Client: The target is a transcriptional regulator from Gammaproteobacteria.

Target sequence: MPINLSQTLKELQDKFGDQHAQIYELIAREDQVMSTYGLECATEIDSEIVALCLGDLVRSNYIKVFDKHNRRPAWEIVKDVAKAS

Starting minibinder: SDEERRARRIFERERAEVRRLRRSGTLTRRDRRDIADALLFIIFLYYAGLISERFAEEARRLLRELR

Here is the predicted structure of the unmutated complex.
Amino acid sequence: MPINLSQTLKELQDKFGDQHAQIYELIAREDQVMSTYGLECATEIDSEIVALCLGDLVRSNYIKVFDKHNRRPAWEIVKDVAKAS
Amino acid sequence: SDEERRARRIFERERAEVRRLRRSGTLTRRDRRDIADALLFIIFLYYAGLISERFAEEARRLLRELR
Repeated sequence: MPINLSQTLKELQDKFGDQHAQIYELIAREDQVMSTYGLECATEIDSEIVALCLGDLVRSNYIKVFDKHNRRPAWEIVKDVAKAS
Repeated sequence: SDEERRARRIFERERAEVRRLRRSGTLTRRDRRDIADALLFIIFLYYAGLISERFAEEARRLLRELR
């Protein structure tokens, strides 16, 4: 994994809080495309709070929408030039 | 915006699907999961600043109907 996960989680905890960091960590560690419902089930965080966290994470460029199946959106960590090449 | 127009199409499709499946009595756990994911994506778009609060409220209302 090219992203420093421990550092990023600390940044997210400081910037947003534990729930944001927990959701990011799950997406990063699972190394697979995660849906919103899947994230709710895995974290036991209320689904609307999950949606809020995902919105904040996308706006801050930590994750992006991935539509692998062209039917349901899913999430993956951002590995762009600015953070990781 | 294009994103809001696409989200509106998704929402209308899901709303029609919920009503159809409820009338036929065939709303499965898998259907509920798939529809919920679509509605939560629309709610996410509001938190990402891409759609209006009023539209997000429509999605929340349908999600409550589903559950």

Consultant: Every structure and outcome here is a computed prediction, not a laboratory measurement.

Client: Does F44->W in the binder help or hurt?

Consultant: It is predicted to hurt. Position 44 lies in the binder's second helix, but neither version settles into a reliable placement on the target, so there are no contacts to explain the loss. The starting design remains the incumbent.

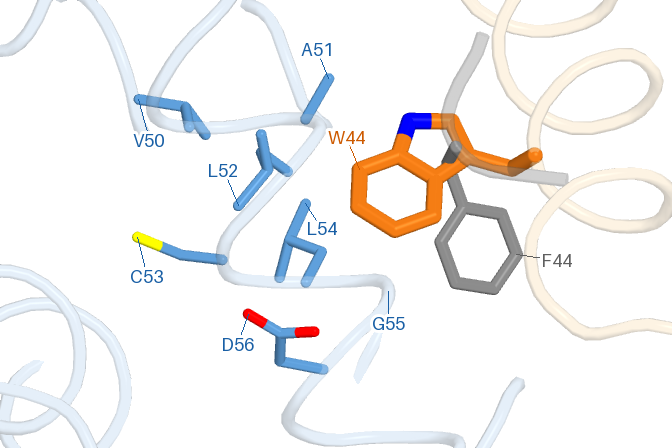
F44->W near target A51, L54 and G55, with the old side chain gray, the new one orange and target residues blue. Only one of the repeated predictions is pictured each time, with dashes for its possible hydrogen bonds; the discussion ignores those that don't recur across predictions.

Client: Does F44->V reduce affinity for the target?

Consultant: No, it raises predicted affinity greatly. The binder now takes a well-defined position, with V44 against target A51, L54 and W75. This hydrophobic patch seems to have room for a compact, branched side chain but not an aromatic ring. This candidate becomes the incumbent.

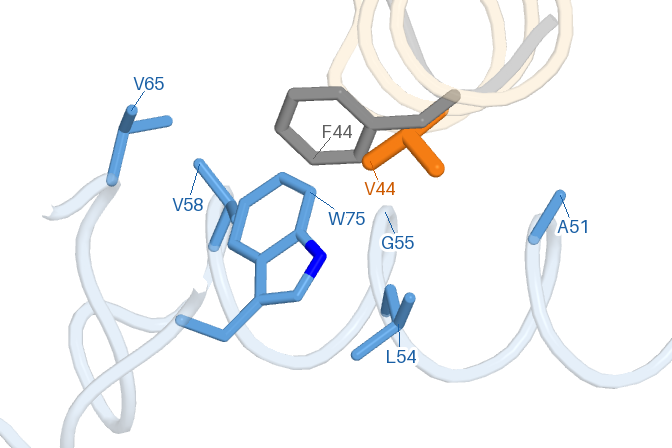
F44->V among target A51, L54 and W75.

Client: Would E17->R with L40->D be a gain or a loss?

Consultant: A predicted loss. Position 17, in the first helix, has no lasting target contact either way. In the second helix, L40 rests against target T36 and S47, whereas D40 keeps only T36 and approaches the target's negatively charged E40. The binder shifts: its first helix gains contacts with target D67 and P73, while its D37 and Y47 lose hydrogen bonds to the target's T36 backbone and E48. Neither substitution is kept.

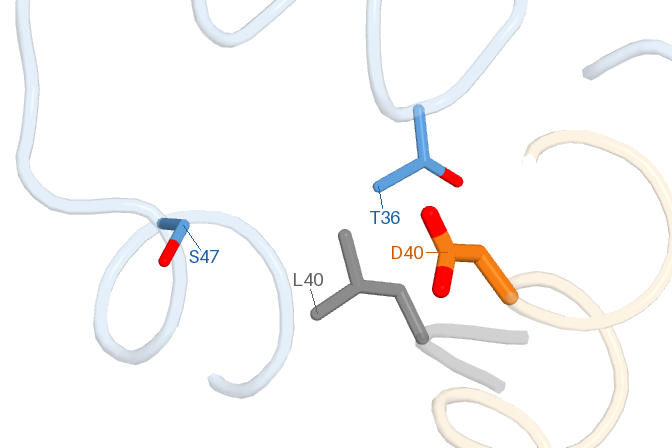
L40->D beside target T36 and S47.

Client: Is binding lower or higher after L40->D alone?

Consultant: Lower, as modelled. Leucine's packing against target T36 and S47 dwindles to a graze of T36, and a new backbone hydrogen bond between binder Y47 and target R59 does not compensate. Aspartate is thus costly by itself, probably because nonpolar contact is lost.

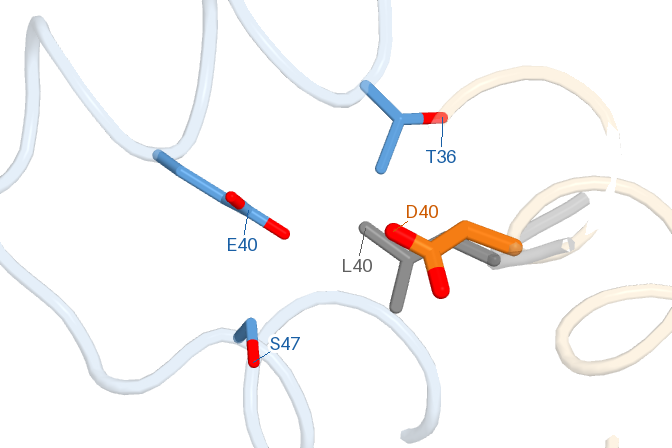
L40->D with target T36, E40 and S47.

Client: After L40->I and F41->V together, does binding go down?

Consultant: No, predicted binding goes up. I40 only brushes target T36, E40 and A51, while neighboring V41 keeps phenylalanine's partners, target V65, P73 and W75. Binder R6 now reaches target V65, and binder I10 and A38 meet P73. The helices may sit more snugly, though this candidate alone cannot assign the credit. Both substitutions join V44 in the incumbent.

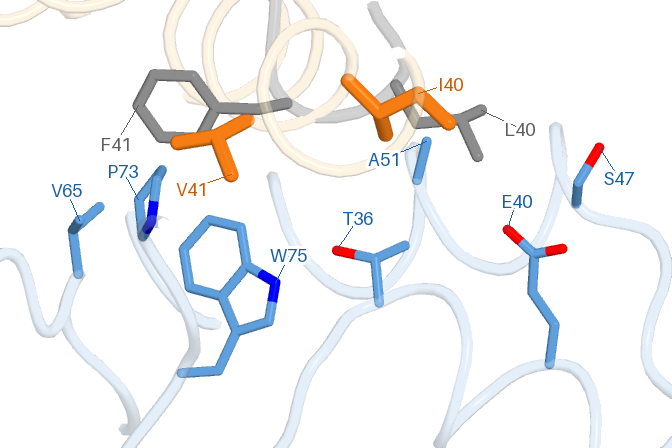
L40->I and F41->V with target T36, E40, V65, P73 and W75.

Client: What would you expect from R33->H?

Consultant: Expect weaker binding, likely. Both side chains lie against target Y37 from the second helix, and binder R13 even gains a salt bridge to target D67. Arginine may suit the tyrosine ring better through its reach and positive charge, but the contacts themselves do not explain the drop.

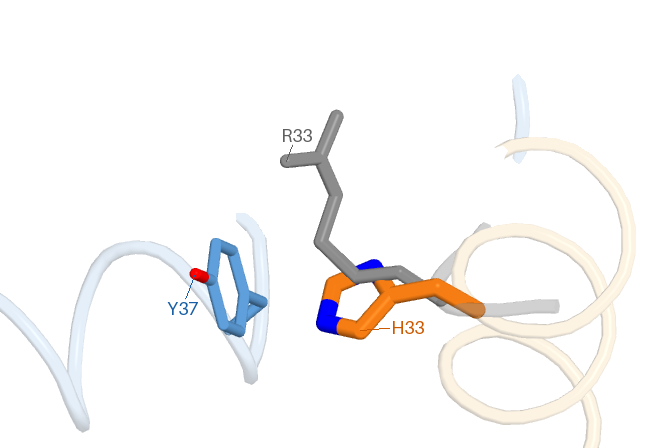
R33->H beside target Y37.

Client: Does the reversal V41->F help or hurt?

Consultant: Neither, by prediction, so V41 stays. Either residue covers target V65, P73 and W75. Elsewhere, changes include a new salt bridge from binder E14 to target R71 and lost packing by binder R6 and I10. Since restoring phenylalanine makes little difference, L40->I probably supplies the earlier pair's benefit, despite its light contacts.

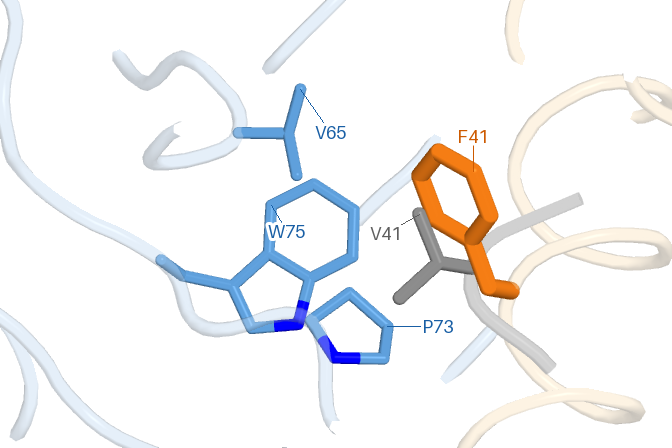
V41->F against target V65, P73 and W75.

Client: Does I40->D reduce affinity?

Consultant: Yes, it reduces computed affinity. Isoleucine's glancing contacts with target T36, E40 and A51 give way to a negative charge near target E40. Aspartate loses to both leucine and isoleucine here, suggesting a preference for a nonpolar side chain, with repulsion a possible added cost.

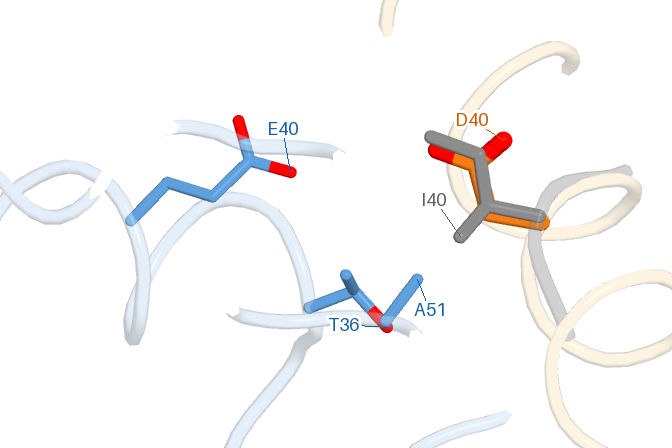
I40->D near target T36, E40 and A51.

Client: Would V41->Y be a gain or a loss?

Consultant: Neither one, as modelled. Tyrosine meets the same target V65, P73 and W75 as valine. The binder shifts, gaining a salt bridge from its E14 to target R71 and losing one from its R6 to target D67, among other exchanges. This patch appears to accept quite different sizes. The incumbent stands.

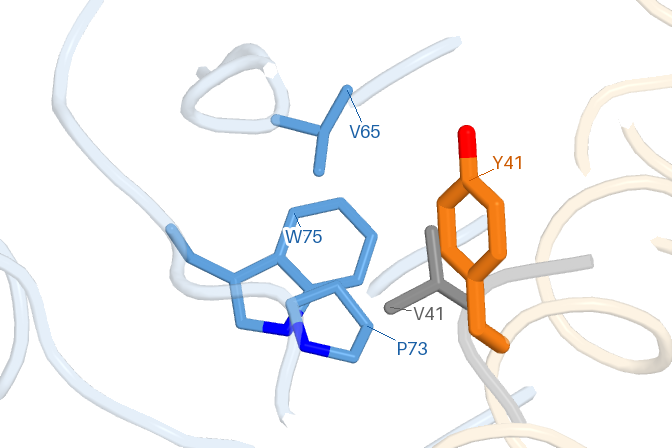
V41->Y against target V65, P73 and W75.

Client: Is binding lower or higher after E17->V?

Consultant: Predicted binding is essentially the same. Both side chains only skim target R72, so the charge at binder position 17 seems to matter little. Target D67 trades a salt bridge with binder R6 for one with R13. E17 is retained.

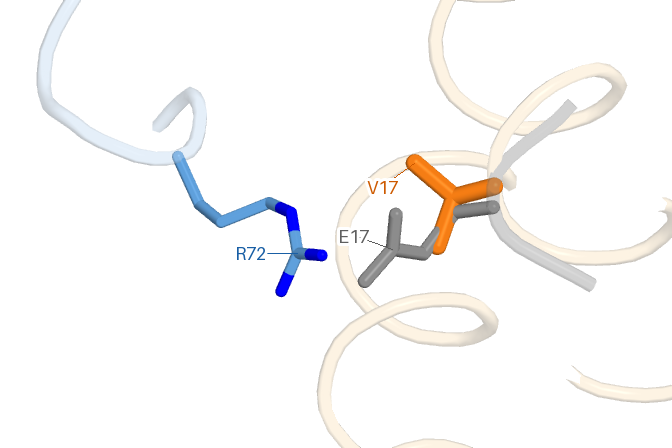
E17->V near target R72.

Client: After L50->I, does binding go down?

Consultant: No, it stays level in the prediction. This binder loop residue makes only marginal contact with target V58 in either form, so reshaping it plausibly changes little. The incumbent keeps L50.

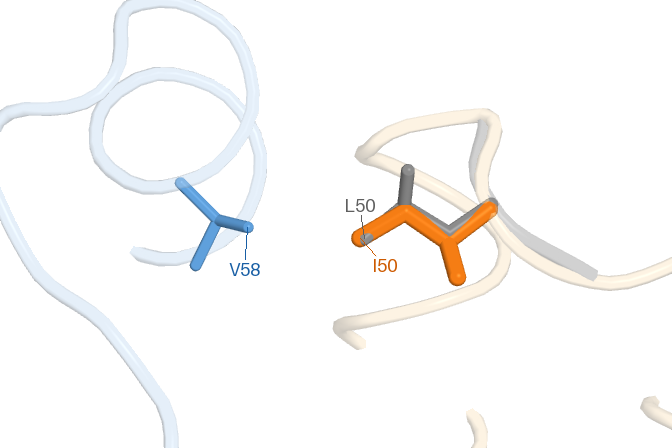
L50->I near target V58.

Client: What would you expect from V44->F?

Consultant: Expect much weaker binding. Valine's fit against target A51, L54 and W75 is gone, and the binder no longer has a dependable placement. Even with I40 and V41 present, the ring appears too bulky for this site.

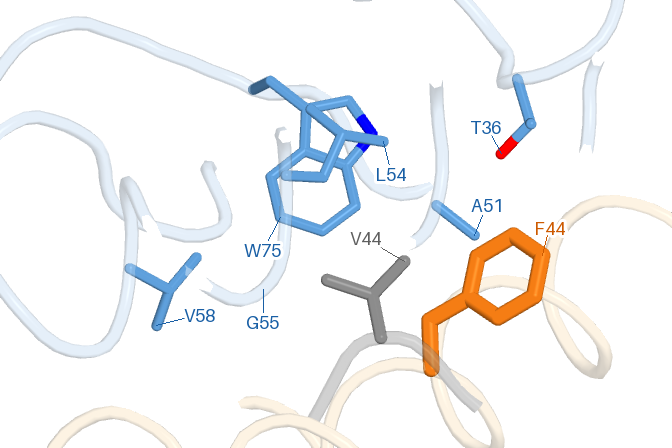
V44->F among target A51, L54, G55 and W75.

Client: Does combining R33->H with V41->F help or hurt?

Consultant: It hurts predicted binding. H33 still lies against target Y37, and F41 against target V65, P73 and W75. Binder R6 and I10 lose packing, and binder D37 loses its hydrogen bond to the target's T36 backbone. Those losses also accompany V41->F alone, which is neutral, so the histidine is the likelier cause.

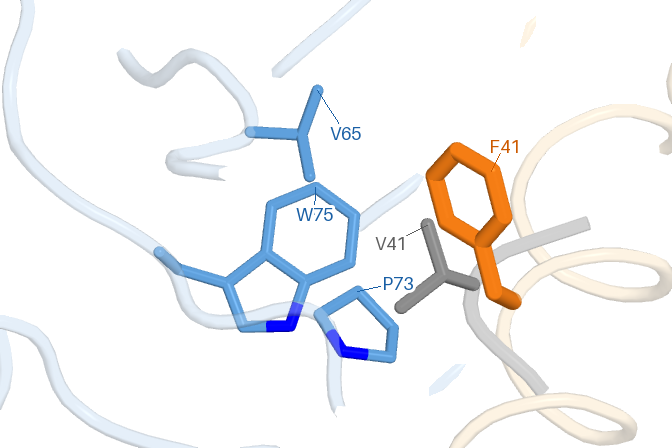
V41->F with target V65, P73 and W75.

Client: Does A38->P with V44->F reduce affinity?

Consultant: Yes, predicted affinity falls sharply. In the incumbent, A38 touches target P73 and V44 nestles against target A51, L54 and W75; this candidate cannot be placed with confidence. Proline may distort the second helix, but V44->F already causes a large loss by itself, so proline's share is unknown.

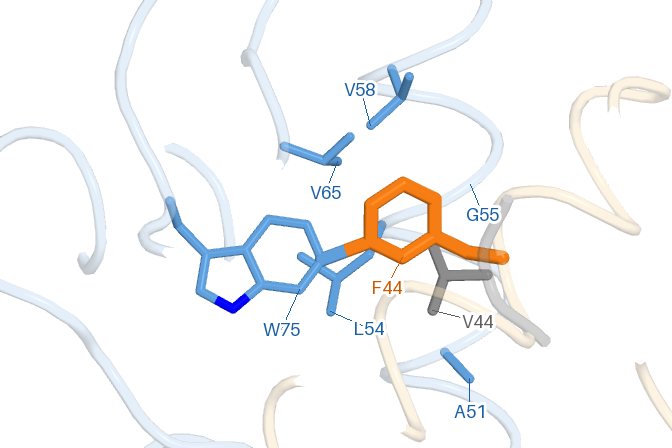
V44->F with target A51, L54, V58 and W75.

Client: Would I35->E with D37->Y be a gain or a loss?

Consultant: A large predicted loss. Both sit in the second helix. I35 grazes target R72, while E35 finds no stable partner. Binder D37 hydrogen-bonds to the backbone of target T36 and Y37; its tyrosine replacement leans on those residues and R72 without the bonds. Binder R6 and A38 also lose contacts. Losing the backbone anchor is a plausible cause, but neither substitution appears alone.

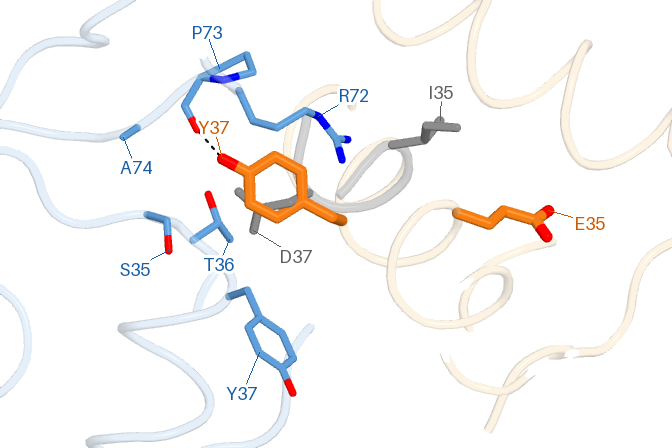
I35->E and D37->Y near target T36, Y37 and R72.

Client: Is binding lower or higher after Y47->M?

Consultant: Lower, by prediction. From the second helix, methionine preserves the packing against target A51 and L52, but the backbone hydrogen bond with target R59 disappears. The rigid ring may hold this end of the helix in place better than a flexible chain does.

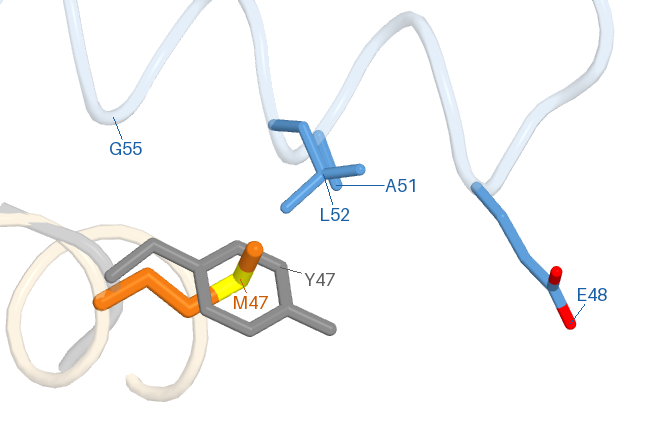
Y47->M beside target E48, A51, L52 and G55.

Client: Which design comes out best overall?

Consultant: The incumbent carrying L40->I, F41->V and F44->V, which has a confidently modelled interface and is predicted to bind far better than the start.

Its sequence: SDEERRARRIFERERAEVRRLRRSGTLTRRDRRDIADALIVIIVLYYAGLISERFAEEARRLLRELR

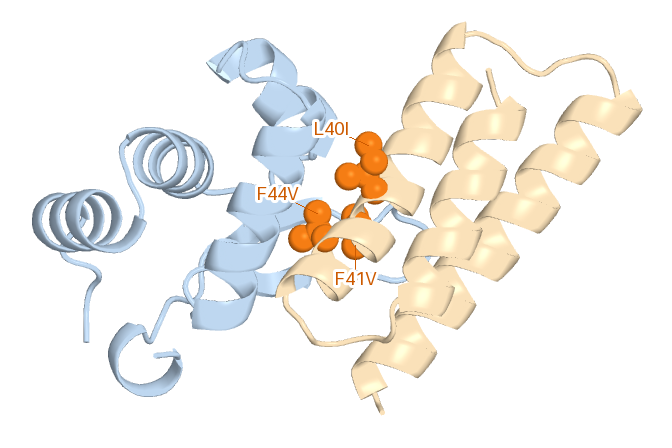
The whole final complex, with the target pale blue, the binder pale orange and the side chains that differ from the start as orange spheres.

Client: What does this target want from a binder?

Consultant: The predictions favor a helix laid along its hydrophobic surface, above all with a compact side chain at binder position 44, where valine meets target A51, L54 and W75. Position 41 is more forgiving: valine, phenylalanine and tyrosine fare similarly against target V65, P73 and W75. Position 40 favors a nonpolar residue, with isoleucine apparently ahead of leucine. Binder A38 and A48 add packing on either side.

Around that core, the predictions favor keeping binder R33 against target Y37, binder Y47 against target A51 and L52, and probably binder D37 for its hydrogen bonds to the target backbone. The first helix adds modelled salt bridges, from R6 and R9 to target D67 and from E14 to target R72, though no substitution probes them directly. Binder positions 17 and 50 look peripheral.

They disfavor a large aromatic ring at 44, aspartate at 40, histidine at 33, methionine at 47, and the pairing of I35->E with D37->Y.